User: The target is an anti-sigma-factor antagonist from Thioalkalivibrio sulfidiphilus: MSQDAGFESEGDTLRLHGGLDLATVAGLWSSSQRLFESTQPPARVDVSAVDRVDSAGVALLVQWVGMARARGVALRVEGMSPAMGDLIALADLEPLLPVVDDQTARQRENP
The starting binder is a nanobody: QVQLVESGGGLVQPGRSLRLSCAASGYTFFLLLIAWYRQAPGKQRELVASILRKGLIEYADSVKGRFTISRDNGKNTVYLQMNSLKPEDTAVYYCNVLFSDYWGQGTQVTVSS

The two are predicted to dock like this:
């Protein structure tokens, strides 16, 4: 609570807000762990409301992707800031984050 | 599962240095993010430093400028160099992957005059 970080779970989407960094990842992990260990983990993580990010925060995203994959879910991370994208690229984490920025746009835009 | 073994703690005077080691065995594939934590008696365990691949590093404010985390991938070992030690750094130090519920015994650091 004092770190001003959290998430809301809505359907298959986890919406993050506040900081995604070293100060917050332990709490975010603790509160999200059961969701990602369930048989129906989130399919989407929306980070558009995240206002602070560092490499520890990016590592949490990778951890969540791996957990969802273990349950057969291809977790998508949406709303990434340029700073977040830069960290992912700098750490060579793109292969570990199945980022779907524009590759399936035609499938998702036309229901 | 990861198995991580901490070593290098000891009793030192304020202002001195210690170097802690975190040796990983059988688990190099999953060394995405390694972190050092510490826990003083009666307090909650806290993160003090983390290191991600390609050397991306974060520090808690309380240790910035005094502690340096580093990694030797060839030896599957992460280090914490602790300089200018203060009595408030006294704690059991643990290394772990950032998102694990399993904890080793840690290594005791005591800073006392």
């Amino acid at each position: 609570m004092s770190q001003d970080a959290g998430f809301e779970s809505e359907g298959d989407t986890l919406r993050l807000h506040g900081g995604l960094d070293l100060a917050t990842v332990a709490g975010l992990w603790s509160s999200s762990q059961r969701l990602f260990e369930s048989t129906q983990p989130p399919a989407r993580v929306d980070v558009s409301a995240v206002d602070r990010v560092d490499s520890a925060g990016v590592a949490l995203l990778v951890q969540w992707v791996g957990m969802a994959r273990a349950r057969g879910v291809a977790l998508r991370v949406e709303g990434m800031s340029p700073a977040m994208g830069d960290l992912i690229a700098l750490a060579d984490l793109e292969p570990l984050l199945p980022v779907v920025d524009d590759q399936t746009a035609r499938q998702r835009e036309n229901p | 599962q990861v198995q991580l073994v901490e070593s290098g703690g000891g009793l030192v005077q304020p202002g001195r240095s210690l170097r802690l080691s975190c040796a990983a065995s059988g688990y190099t594939f999953f060394l995405l993010l390694i972190a050092w934590y510490r826990q003083a008696p009666g307090k909650q365990r806290e993160l003090v430093a983390s290191i991600l691949r390609k050397g991306l590093i974060e520090y808690a404010d309380s240790v910035k400028g005094r502690f340096t985390i580093s990694r030797d991938n060839g030896k599957n070992t992460v280090y914490l160099q602790m300089n200018s030690l203060k009595p408030e750094d006294t704690a059991v130090y643990y290394c772990n992957v950032l998102f694990s519920d399993y904890w080793g015994q840690g290594t005791q650091v005591t800073v006392s005059s």
How does it sit on the target?

Reply: The structures and binding effects described here are all computed, not measured. Numbering is sequential along each chain and follows no antibody scheme.

The nanobody covers a largely helical patch. In CDR3, F99 lies against the target's V25, W29, A59, L60 and Q63, L98 touches A56, and D101 hydrogen-bonds to Q33. In CDR2, L56 rests on the target's S55, L90 and A91. E58 hydrogen-bonds to the side chain and backbone of target S55, close to L22 and the like-charged D54. Binder R53 hydrogen-bonds to the backbone of target A91, and K54 forms a salt bridge with D92. CDR1's L33 meets target A56 and A59, while framework L47 meets L22.

User: What happens with L31->P in CDR1 and I57->T in CDR2?

Reply: The pair is predicted to be helpful and becomes the baseline. Neither position has a lasting contact with the target, before or after. Nearby, binder K54 now packs against target D92, while R53 loses its contact with D92 and its hydrogen bond to A91. These shifts do not explain the gain, and neither mutation can be credited alone.

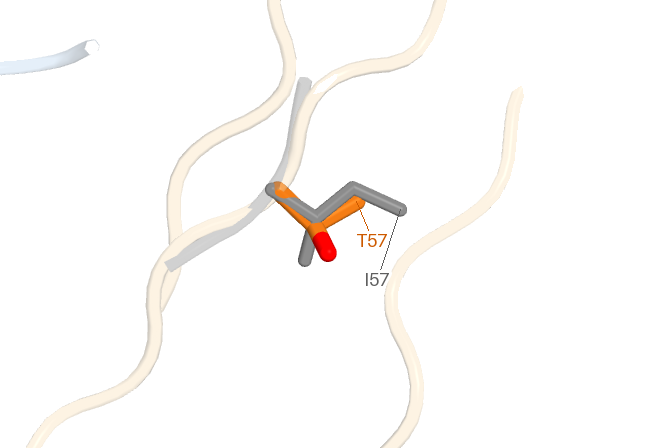
I57->T is shown with no target residue near enough to draw; in close-ups the old side chain is gray, the new one orange and target residues blue. Throughout, dashed lines are the polar contacts of just the one model drawn; a bond that most other predictions lack is treated as absent in the text.

User: How about E58->Q in CDR2 with F99->Y in CDR3?

Reply: This candidate is predicted to be very harmful. The binder cannot be placed with confidence, so its new contacts are unknown. Glutamine removes the charge from the group that bonds to target S55, and tyrosine adds a hydroxyl to a ring among mostly nonpolar residues. Either could be responsible.

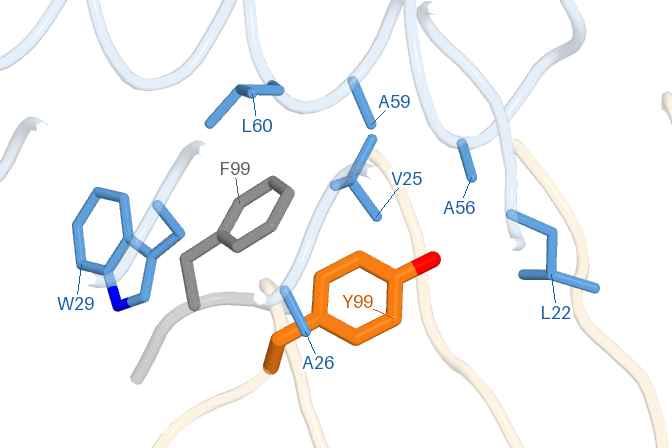
F99->Y is shown with target V25, W29, A59 and L60.

User: And L98->Y with D101->T, both in CDR3?

Reply: Together they are predicted to be strongly harmful. Binder L98 only grazes target A56, A59 and Q63, whereas tyrosine packs against V25, A56 and A59. Threonine escapes D101's proximity to the like-charged target E37 but gives up the hydrogen bond to Q33. Binder L32 also leaves target V62. Extra packing does not rescue the pair, though the blame cannot be divided.

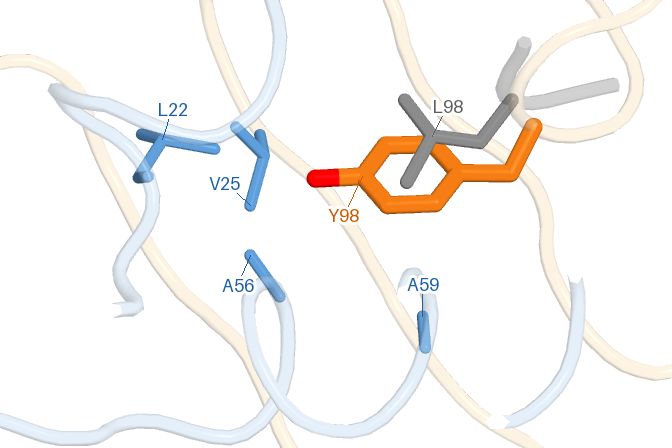
L98->Y is shown with target L22, V25, A56 and A59.

User: What does L56->W do in CDR2?

Reply: The prediction is that it is very harmful. Leucine fits against target S55, L90 and A91, but with tryptophan no reliable pose emerges. The large, rigid ring probably needs more room than this spot offers.

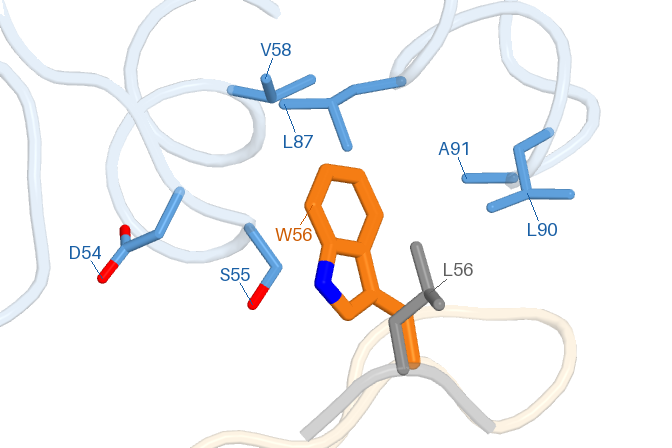
L56->W is shown with target S55, L87, L90 and A91.

User: What about L56->N with Y59->M, also in CDR2?

Reply: That combination is predicted to be harmful. Asparagine keeps the contact with target A91 but loses S55 and L90, while binder position 59 just brushes target L22 as either residue. A polar amide likely suits this surface less well than leucine, although the methionine may contribute.

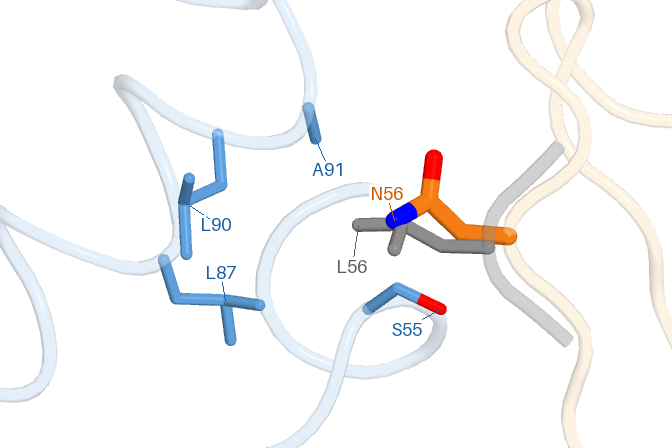
L56->N is shown with target S55, L87, L90 and A91.

User: How does E58->D fare alone?

Reply: It is predicted to be very harmful. Aspartate keeps both kinds of hydrogen bond to target S55 and stays against L22 and D54, but no longer packs on S55. Binder D101 also moves away from target E37. So large a penalty is only partly explained by these contacts; the shorter side chain may reach S55 with poorer geometry.

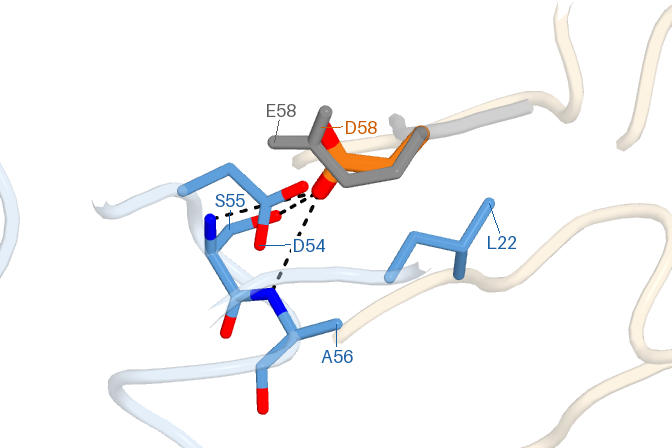
E58->D is shown with target L22, D54, S55 and A56.

User: Suppose L56->T in CDR2 comes with L98->R in CDR3?

Reply: A strongly harmful effect is predicted, and the binder's placement becomes uncertain. Threonine is shorter and more polar than the leucine that covers target L90 and A91. Arginine brings a long, charged side chain where leucine only skims A56, A59 and Q63. Their effects cannot be separated.

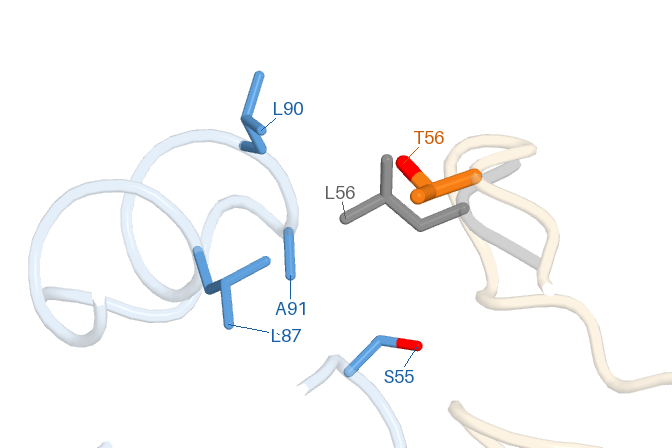
L56->T is shown with target S55, L87, L90 and A91.

User: What about R53->K in CDR2?

Reply: This mutation is predicted to be harmless, with no real gain, so R53 stays. In the baseline, arginine only brushes target L96. Lysine holds no steady contact, and binder K54 stops packing against target D92. The arginine seems to contribute little that lysine cannot match.

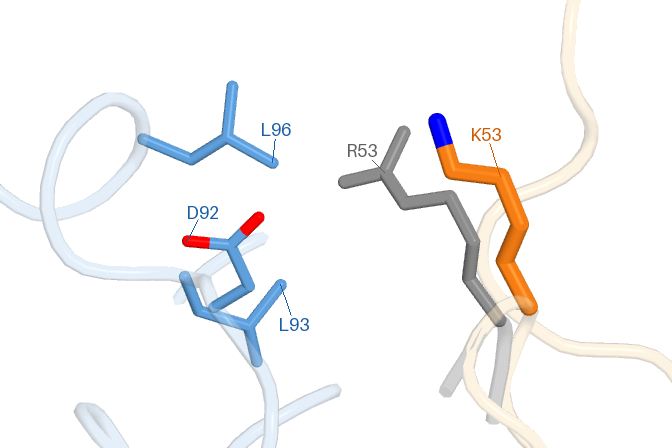
R53->K is shown with target D92, L93 and L96.

User: And L32->F in CDR1 with F99->D in CDR3?

Reply: The candidate is predicted to be very harmful. Binder position 32 keeps target V62 and trades L93 for L96. At 99, aspartate retains only W29, losing V25, A59, L60 and Q63. Binder L98 picks up target L60, while E58 loses its packing on S55. Replacing a broad hydrophobic ring with a small charged group is the likeliest cause, though it is not isolated.

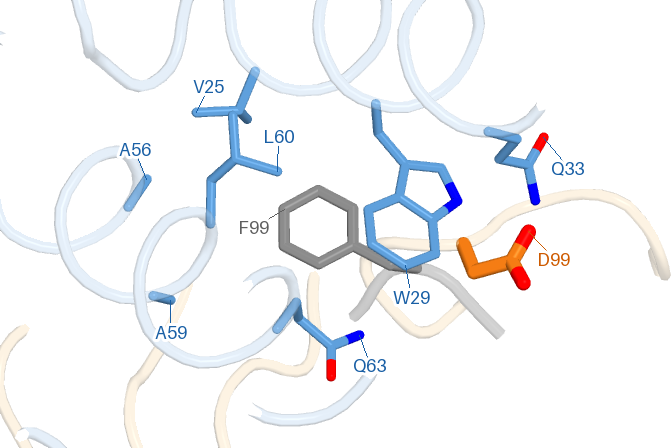
F99->D is shown with target V25, W29, A59, L60 and Q63.

User: What does E58->R do?

Reply: It is predicted to be severely harmful, leaving no trustworthy pose. A positive charge might seem to suit target D54, but arginine is bulkier and cannot accept hydrogen bonds as glutamate does. The fit to target S55 appears to matter more than relieving the charge repulsion.

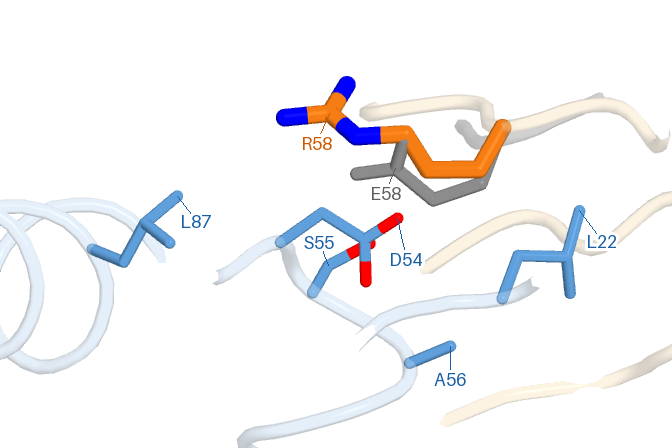
E58->R is shown with target L22, D54, S55 and A56.

User: What if E58->D is paired with F99->M?

Reply: Those mutations are predicted to be very harmful, and no dependable pose results. Aspartate shortens the reach to target S55, while methionine replaces the flat ring beside W29 with a flexible chain. E58->D carries a large penalty alone, so this says little about methionine.

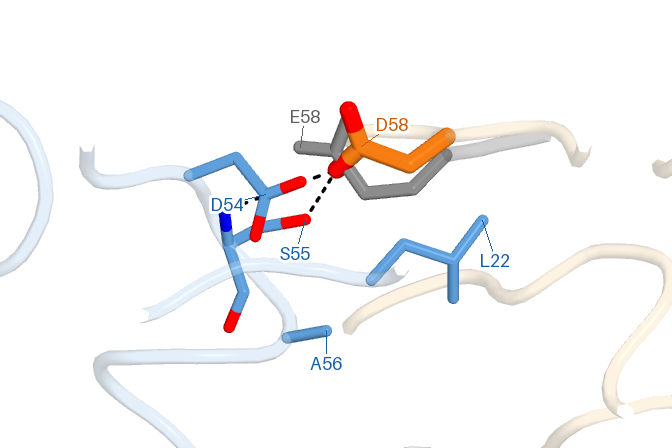
E58->D is shown with target L22, D54, S55 and A56.

User: How about K54->Y in CDR2?

Reply: Tyrosine there is predicted to be harmful. Lysine packs against target D92, and tyrosine touches both D92 and A91. Losing the positive charge beside that aspartate may outweigh the added contact.

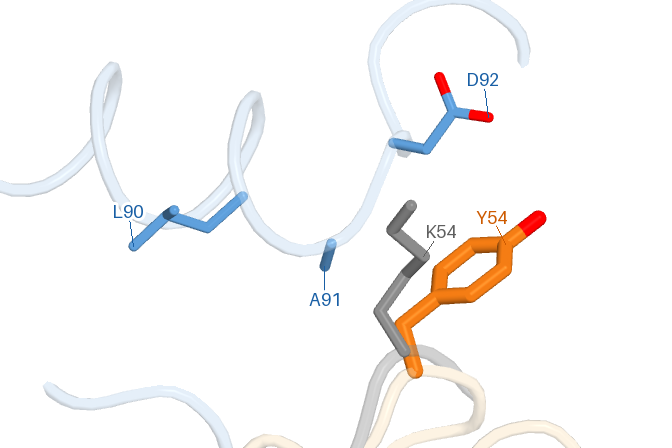
K54->Y is shown with target L90, A91 and D92.

User: And L33->F in CDR1?

Reply: The mutation is predicted to be helpful, and it joins P31 and T57 in the baseline. Leucine here contacts target A59, while phenylalanine extends to V62 and L93 as well, with binder L32 giving up V62. The larger side chain probably fills this nonpolar space better.

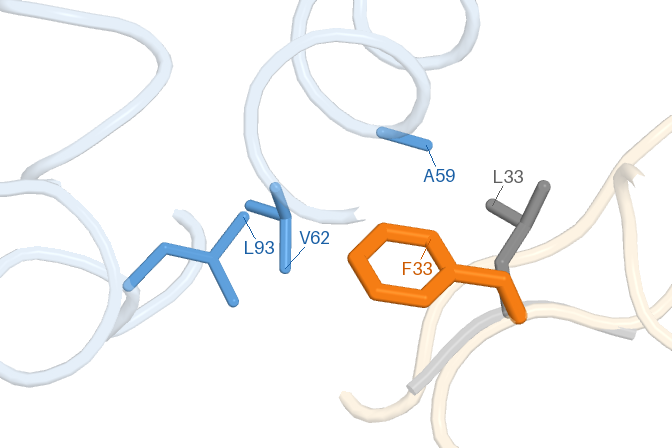
L33->F is shown with target A59, V62 and L93.

User: What happens with L98->D in CDR3?

Reply: A helpful effect is predicted, so D98 is carried into the baseline. Leucine only skims target A59, and aspartate only skims Q63. Meanwhile binder F33 gains target A56 and lets go of L93. The contacts offer no clear explanation, but position 98 apparently need not be hydrophobic.

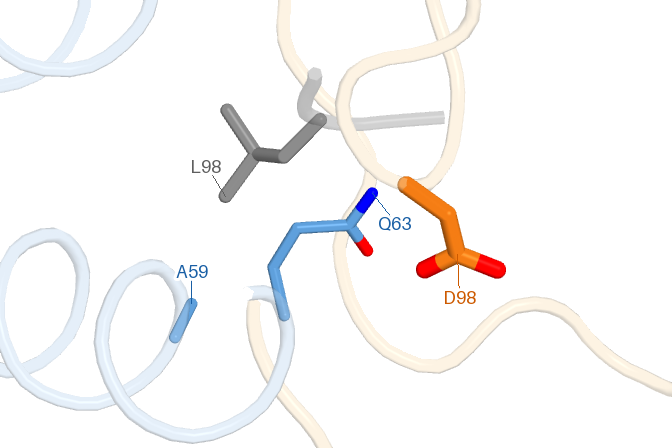
L98->D is shown with target A59 and Q63.

User: What about F33->M in CDR1?

Reply: Methionine is predicted to be harmless but no better, and the baseline keeps F33. Both side chains rest on target A56 and A59, and binder L32 now reaches A59 too. This suggests that a sizeable nonpolar side chain is enough, with or without a ring.

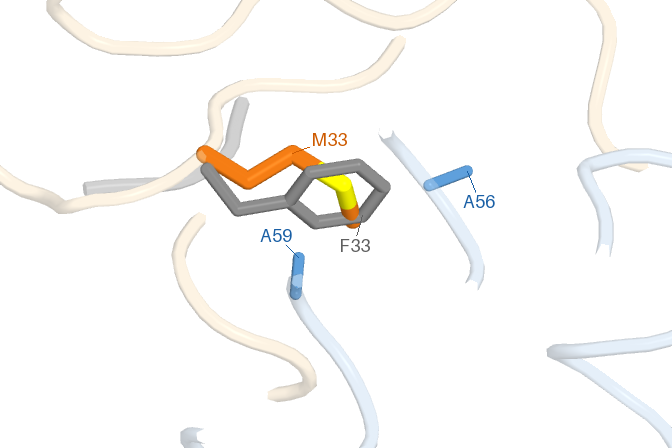
F33->M is shown with target A56 and A59.

User: And F33->Q?

Reply: This one is predicted to be harmful, so F33 stays. Glutamine keeps target A59 but loses A56, even as binder L32 gains A59. It is close to methionine in size, so its polar amide is the probable mismatch with these alanines.

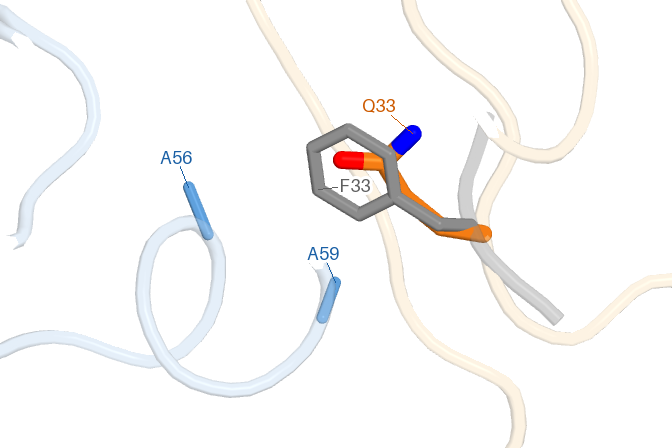
F33->Q is shown with target A56 and A59.

User: Which design comes out best, and what does this target want?

Reply: The best carries L31->P, L33->F, I57->T and L98->D: QVQLVESGGGLVQPGRSLRLSCAASGYTFFPLFIAWYRQAPGKQRELVASILRKGLTEYADSVKGRFTISRDNGKNTVYLQMNSLKPEDTAVYYCNVDFSDYWGQGTQVTVSS

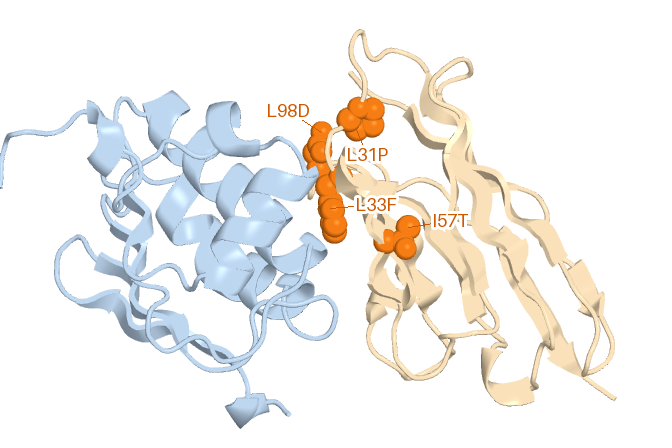
The whole final complex is shown with the target pale blue, the binder pale orange and the side chains that differ from the start as orange spheres.

Its modelled interface is confident, and it is predicted to bind far better than the starting design.

The predictions favor keeping binder E58 against target S55, despite nearby D54, and a leucine at 56 against L90 and A91. They favor phenylalanine or methionine at 33, over the target's A56 and A59. F99 covers the hydrophobic patch of V25, W29, A59 and L60 and looks worth keeping, as does D101 with its hydrogen bond to target Q33, though neither is mutated alone. Around these, binder L47 meets target L22, L32 meets L93, and L52 spans S55, A59, A91 and L93.

At the edges, the predictions prefer lysine to tyrosine at 54, beside target D92, and aspartate to leucine at 98, while 53 takes arginine or lysine. P31 and T57 are supported only as a pair. The changes to avoid are shortening E58 or reversing its charge, tryptophan at 56, a polar amide at 33 and, less certainly, polar residues at 56 or 99.